User: The target is a bacterial sugar phosphate isomerase/epimerase, possibly just one domain of it, and the binder is an antibody Fv.

Target sequence: MPKRKQMLHILKTPTDDLQRTFMYALSLGYSCLQIPLFEMEGEAPDYDELIDLIFDFDEVICWW

Starting design: VH: QVQLQQSGPRLVRPSQTLSLTCAISGDSSSIGSFPWSWIRQSPSRGLEWLGRTYAYFGWYNDYAVSVKSRITVNPDTSRNQFTLQLNSVTPEDTALYYCARPGFPVVDLGIWGQGTLVTVSS VL: QSALTQPASVSGSPGQSITISCTGTSSDFGGRLLVSWYQQHPDKAPKVLLYERRPRKSGVSSRFSGSKSGNTASLTISGLQAEDQADYHCSSLDDDLLVVFGGGTKLTVL

A model of the two together, with the target as the first chain:
Amino acid sequence: MPKRKQMLHILKTPTDDLQRTFMYALSLGYSCLQIPLFEMEGEAPDYDELIDLIFDFDEVICWW
Amino acid sequence: QVQLQQSGPRLVRPSQTLSLTCAISGDSSSIGSFPWSWIRQSPSRGLEWLGRTYAYFGWYNDYAVSVKSRITVNPDTSRNQFTLQLNSVTPEDTALYYCARPGFPVVDLGIWGQGTLVTVSS
Amino acid sequence: QSALTQPASVSGSPGQSITISCTGTSSDFGGRLLVSWYQQHPDKAPKVLLYERRPRKSGVSSRFSGSKSGNTASLTISGLQAEDQADYHCSSLDDDLLVVFGGGTKLTVL
Repeated sequence: MPKRKQMLHILKTPTDDLQRTFMYALSLGYSCLQIPLFEMEGEAPDYDELIDLIFDFDEVICWW
Repeated sequence: QVQLQQSGPRLVRPSQTLSLTCAISGDSSSIGSFPWSWIRQSPSRGLEWLGRTYAYFGWYNDYAVSVKSRITVNPDTSRNQFTLQLNSVTPEDTALYYCARPGFPVVDLGIWGQGTLVTVSS
Repeated sequence: QSALTQPASVSGSPGQSITISCTGTSSDFGGRLLVSWYQQHPDKAPKVLLYERRPRKSGVSSRFSGSKSGNTASLTISGLQAEDQADYHCSSLDDDLLVVFGGGTKLTVL
């Protein structure tokens, strides 16, 4: 079976209802992950791993 | 600091539905932004990831193939919690059940609940 | 049936180095070979040690390190200590972004 396309959502701020509606519509037919950067206060992001994820996904959408 | 508190019955009869709840405290902003997972552990199968949900958009649930036909994970944003339902259980579903969310990056599970041992037997 | 293969047990004496392997297919790793490692003491939830071969910036001893080659990731523990006696699990995201675990490895410190 063909692999579903993969979409990464990067959240720089908490999402509002309109953004979540767009996220839903854009995500149809994809396997998706969300990364809430705004929740990383107690733990510094590993940006090398974030970059690896970004280049491994078919679509990347950043929300702010 | 974020804490995951699990609740639910510890004994379930075969053919019934196993239901567990994971309540989130210490982080009022996070439920809709993280993928929230259920994992179970047994001596025979080790750790087994069951599925995940995004709290505001239950439309985006992913389930392990082994349980996909029987599992539902439901967010409840008003109560800041999410639930596991596993239908038609058998003794093979006896396990220690955990809820968890990822750290960074989302390939790991950085925060875990305390665990709930569920026994499926007559 | 874990998707990732780990040895069932390994052992070592204090001060030694030991290595735990985690092997899967390219599909099991989603083509990324980004592997997380967990330490689990008895009656405790698993605790994340590493994500990929890179050590975490804080909260994990530099004695823990990761490496990878082909479809195998490895966890190395140097300067083995009694407190390292635990179960160790690997995990990754597969081609469908589902989480997969290894079967687990029991480390005994002699």

What is the site like?

Advisor: It combines a strand running from S31 to P36 with helices that offer nonpolar side chains, including Y24, F38, M40 and L53. Acidic residues such as E39, E43, E49 and D56 lie among them. All structures and binding outcomes here are computed predictions, not assay results.

Numbering is sequential along each chain. Binder residues carry VH or VL, and residues without that prefix are the target's. Each variant is made from, and compared with, the best design so far, the incumbent.

User: What happens to binding with VH Y54F and VL R54D?

Advisor: It probably stays level, so neither change is kept. In CDR-H2, phenylalanine retains tyrosine's contact with Q34 but loses L33. In CDR-L2, aspartate gives up arginine's packing against D48 and E49 and its salt bridge to E49. The contacts don't explain why these losses cost so little.

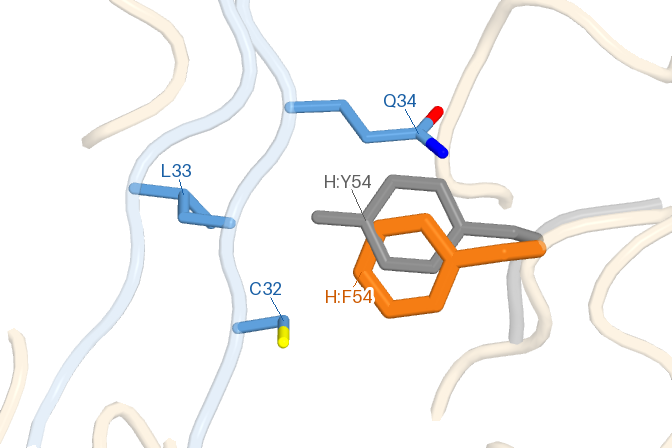
VH Y54F, with the old side chain gray, the new one orange and target C32, L33 and Q34 blue. Only one of the repeated predictions is pictured each time, with dashes for its possible hydrogen bonds; the text goes by what most predictions agree on, which may be fewer bonds.

User: Does VH S30D improve binding?

Advisor: No, it is predicted to be roughly neutral and is not kept. This CDR-H1 serine has no stable target contact, and aspartate only grazes R20, forming no salt bridge despite the opposite charges.

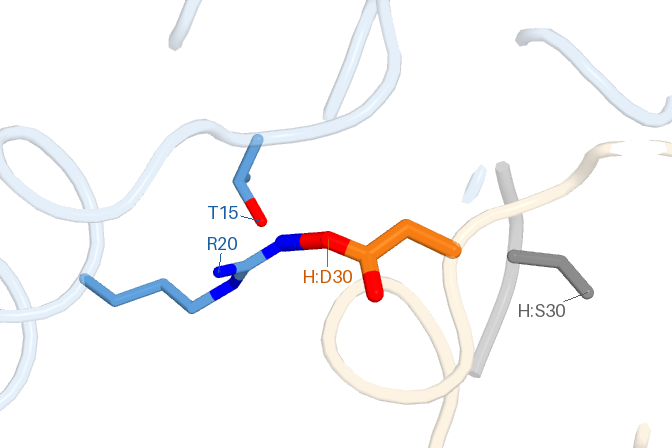
VH S30D near target T15 and R20, with the old binder overlaid on the new pose.

User: How would you categorise VL R32Y?

Advisor: As affinity-reducing in the prediction, so it is dropped. The CDR-L1 arginine hydrogen-bonds to Q6 and lies against D56, forming a salt bridge. Tyrosine cannot supply that charge, a plausible cause, though the variant cannot be placed reliably on the target.

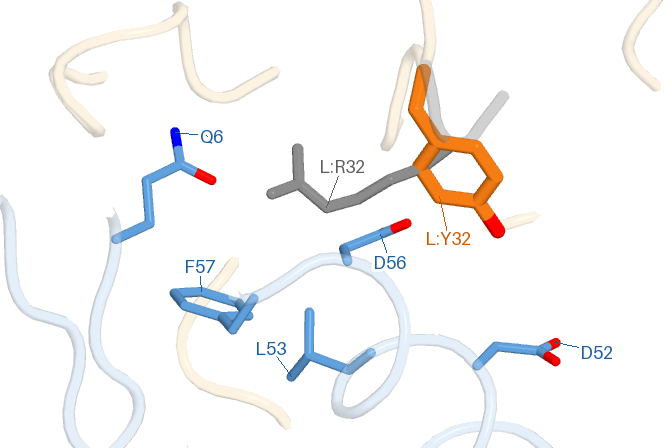
VL R32Y with target Q6, D52, L53, D56 and F57.

User: Do VH F57M and VL R32T reduce affinity?

Advisor: Yes, predicted affinity decreases, and the incumbent stands. The pair removes a CDR-H2 ring that rests on R20 and Y24, along with the arginine that pairs with D56. The resulting binding geometry is uncertain, and either change could be responsible.

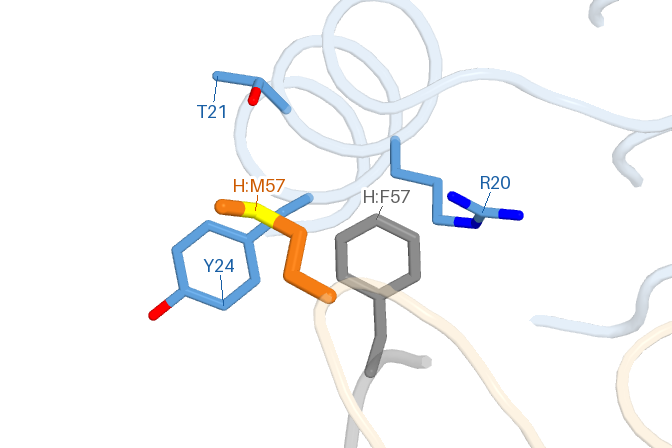
VH F57M with target R20, T21 and Y24.

User: What happens when the binder carries VH Y54G?

Advisor: Predicted binding improves, making this the incumbent. Tyrosine lay against L33 and Q34, whereas glycine hardly reaches Q34. However, neighbouring VH A55 gains a backbone hydrogen bond to Q34. Removing the ring, which phenylalanine preserved, may let CDR-H2 settle against the target strand.

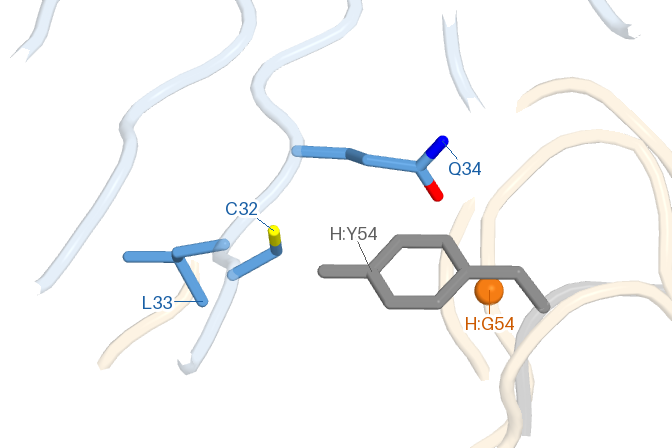
VH Y54G with target C32, L33 and Q34.

User: Does VL L97F improve binding?

Advisor: No, modelled binding worsens, so leucine stays. At this CDR-L3 position, both side chains touch Q6, S31, C32, L33 and target F57, so the contacts leave the decline unexplained.

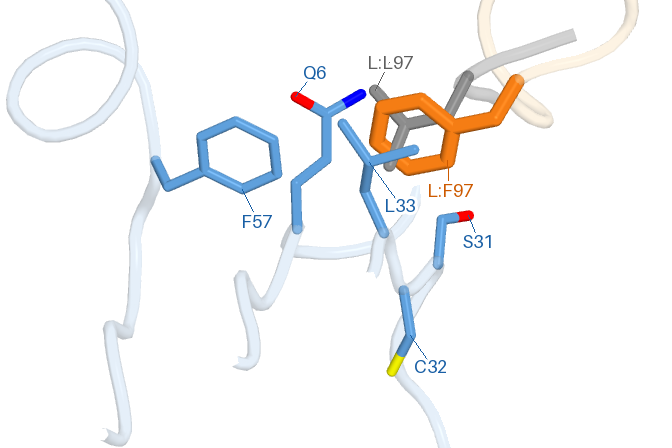
VL L97F with target Q6, S31, C32, L33 and F57.

User: Which category fits VH S33Y?

Advisor: Strongly affinity-enhancing, by prediction, and it joins VH Y54G in the incumbent. The CDR-H1 serine touched only F38. Tyrosine spans L11, P14, P36 and F38 and hydrogen-bonds to the T15 backbone, while its own backbone bonds to Q34 as VH A55 lets go. A large ring with a polar tip seems well suited to this mostly nonpolar patch. CDR-H3 also gains packing against M40, Y47 and L50.

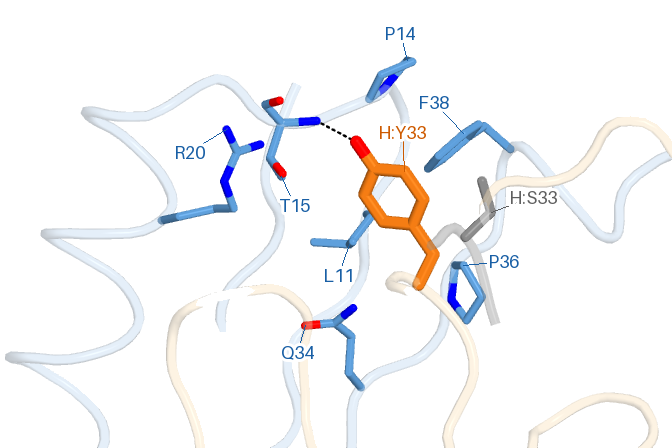
VH S33Y with target L11, P14, T15, Q34, P36 and F38.

User: On this incumbent, does VL L97F reduce affinity?

Advisor: Yes, computed affinity falls sharply, and the change is dropped. Phenylalanine keeps leucine's partners and adds L33, while VH Y56 picks up L11. The ring may fit awkwardly in this setting, but the contacts themselves show no cause.

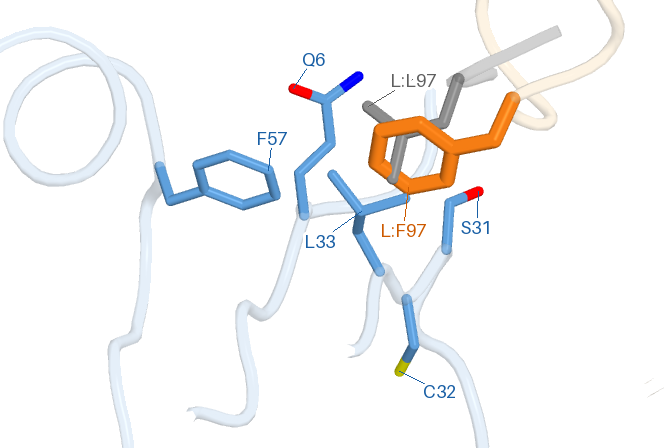
VL L97F beside target Q6, S31, C32, L33 and F57.

User: What happens with VH S29H and VL K57H?

Advisor: Binding is expected to stay level, so neither is carried forward. In CDR-H1, histidine preserves serine's hydrogen bond to E39. In CDR-L2, neither lysine nor histidine engages the target steadily. Both positions thus appear to keep their roles.

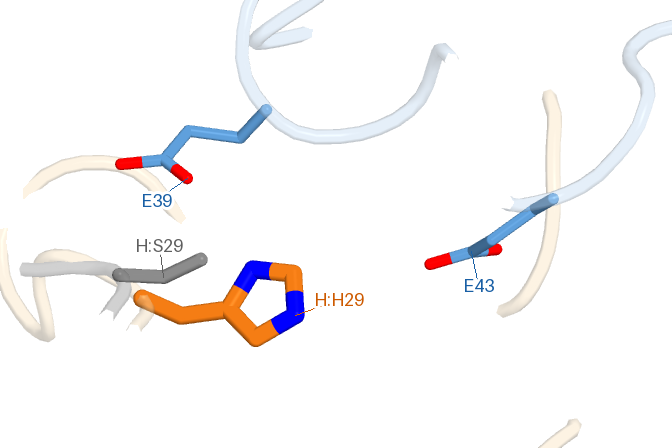
VH S29H with target E39 and E43.

User: Does VH V106T improve binding?

Advisor: No, it makes predicted binding worse, and valine stays. This CDR-H3 valine nestles against I35 and M40, while threonine loses both and merely brushes E49. The two are similar in size, so the likely problem is a hydroxyl replacing a methyl on a hydrophobic surface.

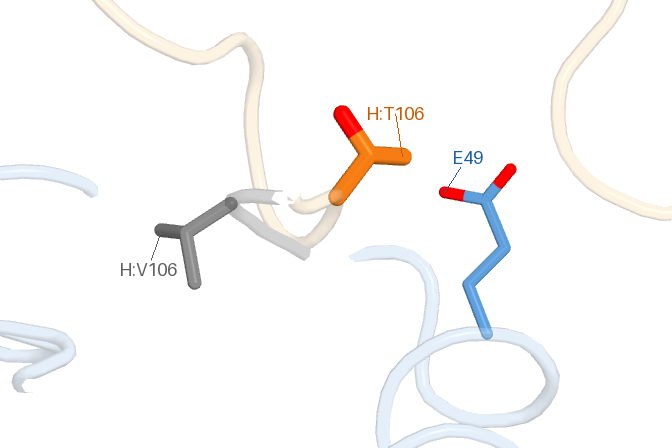
VH V106T near target E49, with the old binder overlaid on the new pose.

User: How would you categorise VH F34V with VL L97F?

Advisor: As strongly affinity-reducing in the model, so both are dropped. VH F34 in CDR-H1 covers P36, E39 and M40, but the smaller valine scarcely reaches E39. VL F97 again adds L33, and VH Y33 loses its backbone bond to Q34. Since VL L97F alone was already very unfavourable, the valine's own cost is unclear.

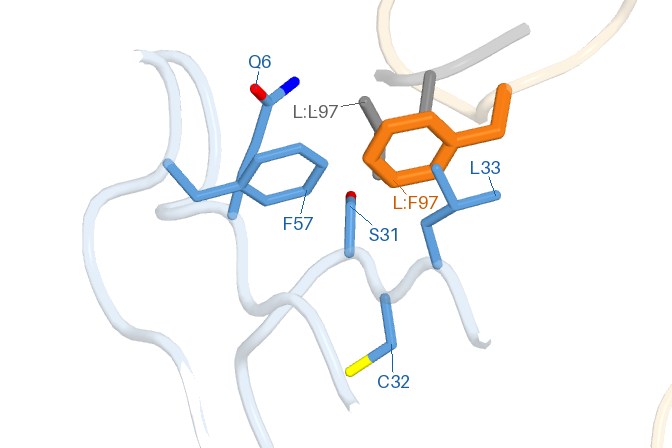
VL L97F, one change of the pair, with target Q6, S31, C32, L33 and F57.

User: Does VH G103I reduce affinity?

Advisor: No, predicted affinity seems steady, and the incumbent stands. This CDR-H3 glycine skims M40, and isoleucine only skims M40 and E43, so its extra bulk apparently finds little to pack against. VH F104 gains a backbone hydrogen bond to E43 without evident benefit.

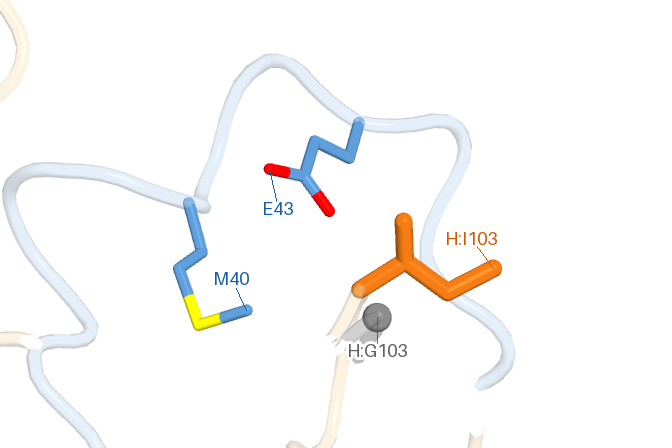
VH G103I with target M40 and E43.

User: What happens with VH S29V?

Advisor: Modelled binding deteriorates greatly, so serine stays. Valine cannot make the hydrogen bond to E39 and finds no lasting contact. The binder shifts, losing the salt bridge from VH R101 to E43 and the packing of VH F104 against Y47. Since histidine kept the E39 bond and was tolerated, this position seems to need a hydrogen-bond donor.

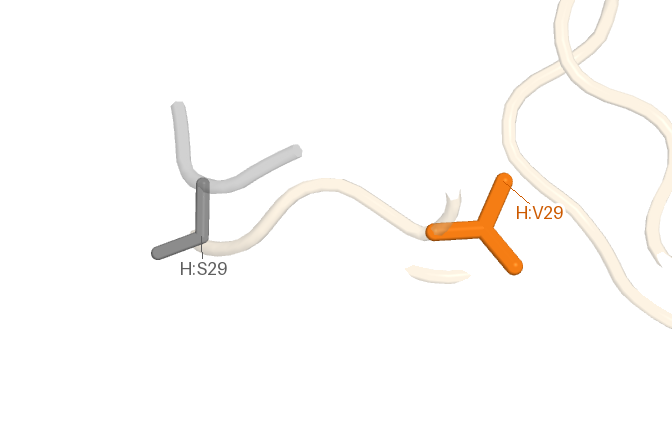
VH S29V, with the old binder overlaid on the new pose.

User: Do VH R52L and VL L97T improve binding?

Advisor: No, they make predicted binding far worse, and neither is kept. VH R52 in CDR-H2 lightly touched C32 and L33, while VL L97 sat against Q6, S31, C32 and target F57. The smaller, more polar threonine may fill that space poorly, but the variant has no dependable pose and the two effects cannot be separated.

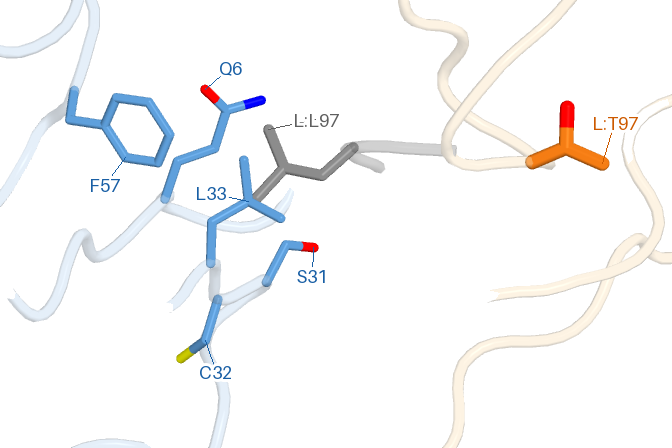
VL L97T with target Q6, S31, C32, L33 and F57, the variant overlaid on the earlier pose.

User: Which category fits VH G58P with VL L97F?

Advisor: Affinity-enhancing, by prediction, and both enter the incumbent. VL F97 adds L33 as before, and neither glycine nor proline at VH 58 holds a target contact. Nearby in CDR-H2, though, VH F57 gains M23 and Q34, and VH Y60 gains a hydrogen bond to Q34. VH Y33 loses its backbone bond to Q34, and CDR-H3 releases Y47 and L50.

VL L97F alone fared much worse on the same incumbent, so proline makes the difference in this pairing, perhaps by stiffening CDR-H2 in a useful shape. Its effect without VL F97 is unknown.

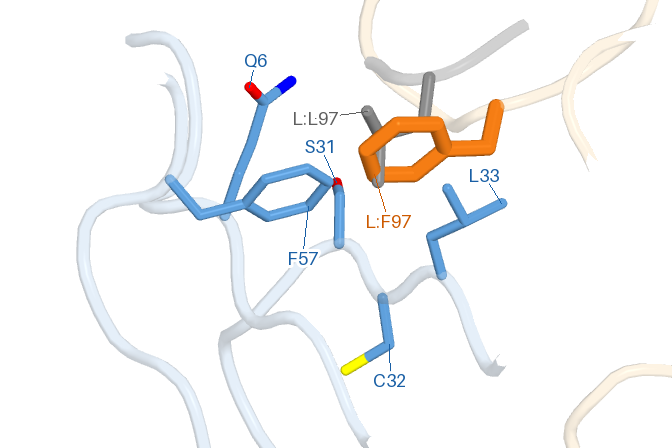
VL L97F in the variant carrying VH G58P, with target Q6, S31, C32, L33 and F57.

User: Does VH W59D reduce affinity?

Advisor: Yes, computed affinity drops steeply, so tryptophan stays. Its broad ring in CDR-H2 lies across R20, M23 and Y24 on a target helix. Aspartate makes no stable contact, presumably being too short and polar to cover that face. VH Y60 also loses its contact with C32 and its bond to Q34.

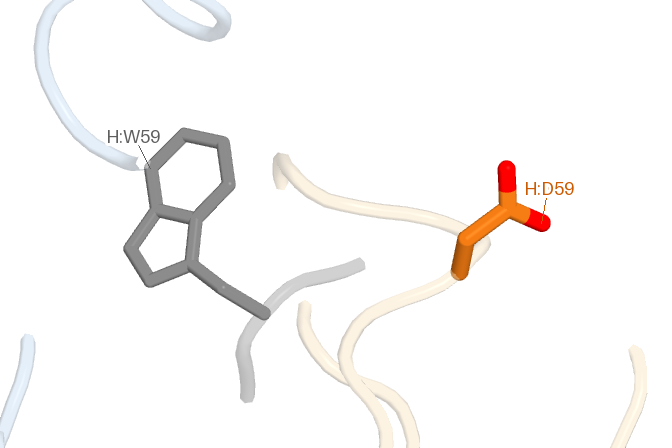
VH W59D, with the old binder superposed on the new pose.

User: What happens with VH Y33R?

Advisor: Binding is predicted to deteriorate greatly, so tyrosine stays. It packs against L11, P14, T15 and F38 and bonds to the T15 backbone, whereas arginine keeps none of this and the binder shifts. Size alone seems insufficient here, with a flexible, charged chain a poor substitute for the ring.

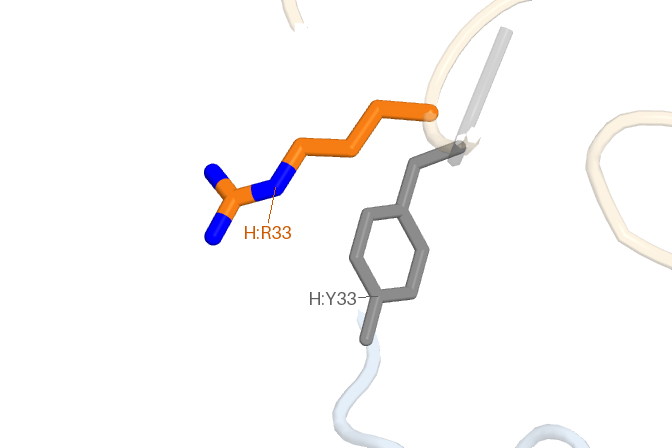
VH Y33R, with the old binder laid over the new pose.

User: Do VH Y60R and VL P55S improve binding?

Advisor: No, predicted binding worsens, and both are dropped. In CDR-H2, arginine loses tyrosine's packing against C32 and Q34 and its hydrogen bond to Q34. In CDR-L2, serine touches and hydrogen-bonds to E49, where proline had no steady contact. Meanwhile VL R54 stops packing against E49, VL D95 loses a backbone bond to S31, and VL E52 nears the like-charged D52. The losses may outweigh the new bond, but neither change can be blamed alone.

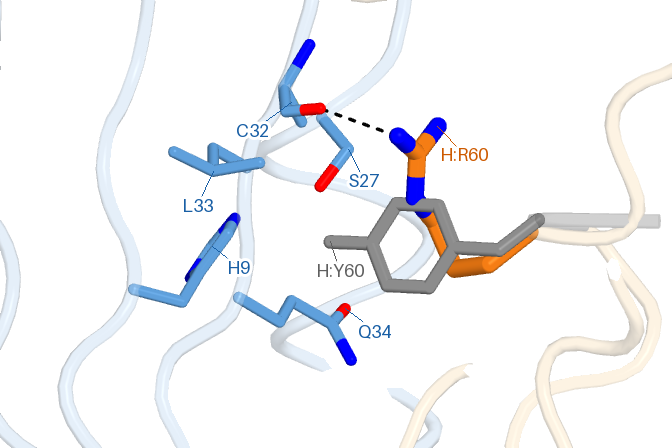
VH Y60R with target H9, S27, C32, L33 and Q34.

User: Which design comes out best overall?

Advisor: The one carrying VH S33Y, VH Y54G, VH G58P and VL L97F. It is predicted to bind far better than the start, and its interface is modelled with confidence.

Final design: VH: QVQLQQSGPRLVRPSQTLSLTCAISGDSSSIGYFPWSWIRQSPSRGLEWLGRTGAYFPWYNDYAVSVKSRITVNPDTSRNQFTLQLNSVTPEDTALYYCARPGFPVVDLGIWGQGTLVTVSS VL: QSALTQPASVSGSPGQSITISCTGTSSDFGGRLLVSWYQQHPDKAPKVLLYERRPRKSGVSSRFSGSKSGNTASLTISGLQAEDQADYHCSSLDDDFLVVFGGGTKLTVL

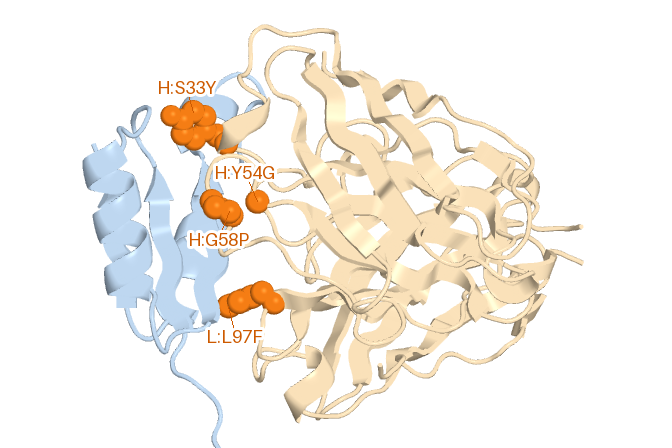
The whole final complex, with the target pale blue, the binder pale orange and side chains that differ from the start as orange spheres.

User: What does this target want from a binder?

Advisor: The predictions favour aromatic and nonpolar side chains across the VH loops. The clearest cases are VH Y33 on the patch around P14 and F38, VH W59 on the helix bearing M23 and Y24, and VH V106 against I35 and M40. VH F34, VH F57, VH Y60 and VH F104 extend that packing, though their individual contributions are untested. CDR-H2 shape also seems to matter, with glycine favoured at VH 54, and proline at VH 58 when paired with VL F97.

For the acidic residues, the predictions favour a hydrogen-bond donor at VH 29 near E39 and arginine at VL 32 beside D56. In the final model, other binder arginines pair with E43, E49 and D52, while VL D95 and VL D96 pair with K3 and R4.

They argue against charged replacements for VH Y33 or VH W59, threonine at VH 106, valine at VH 29, losing VL R32, and VL L97F without VH G58P.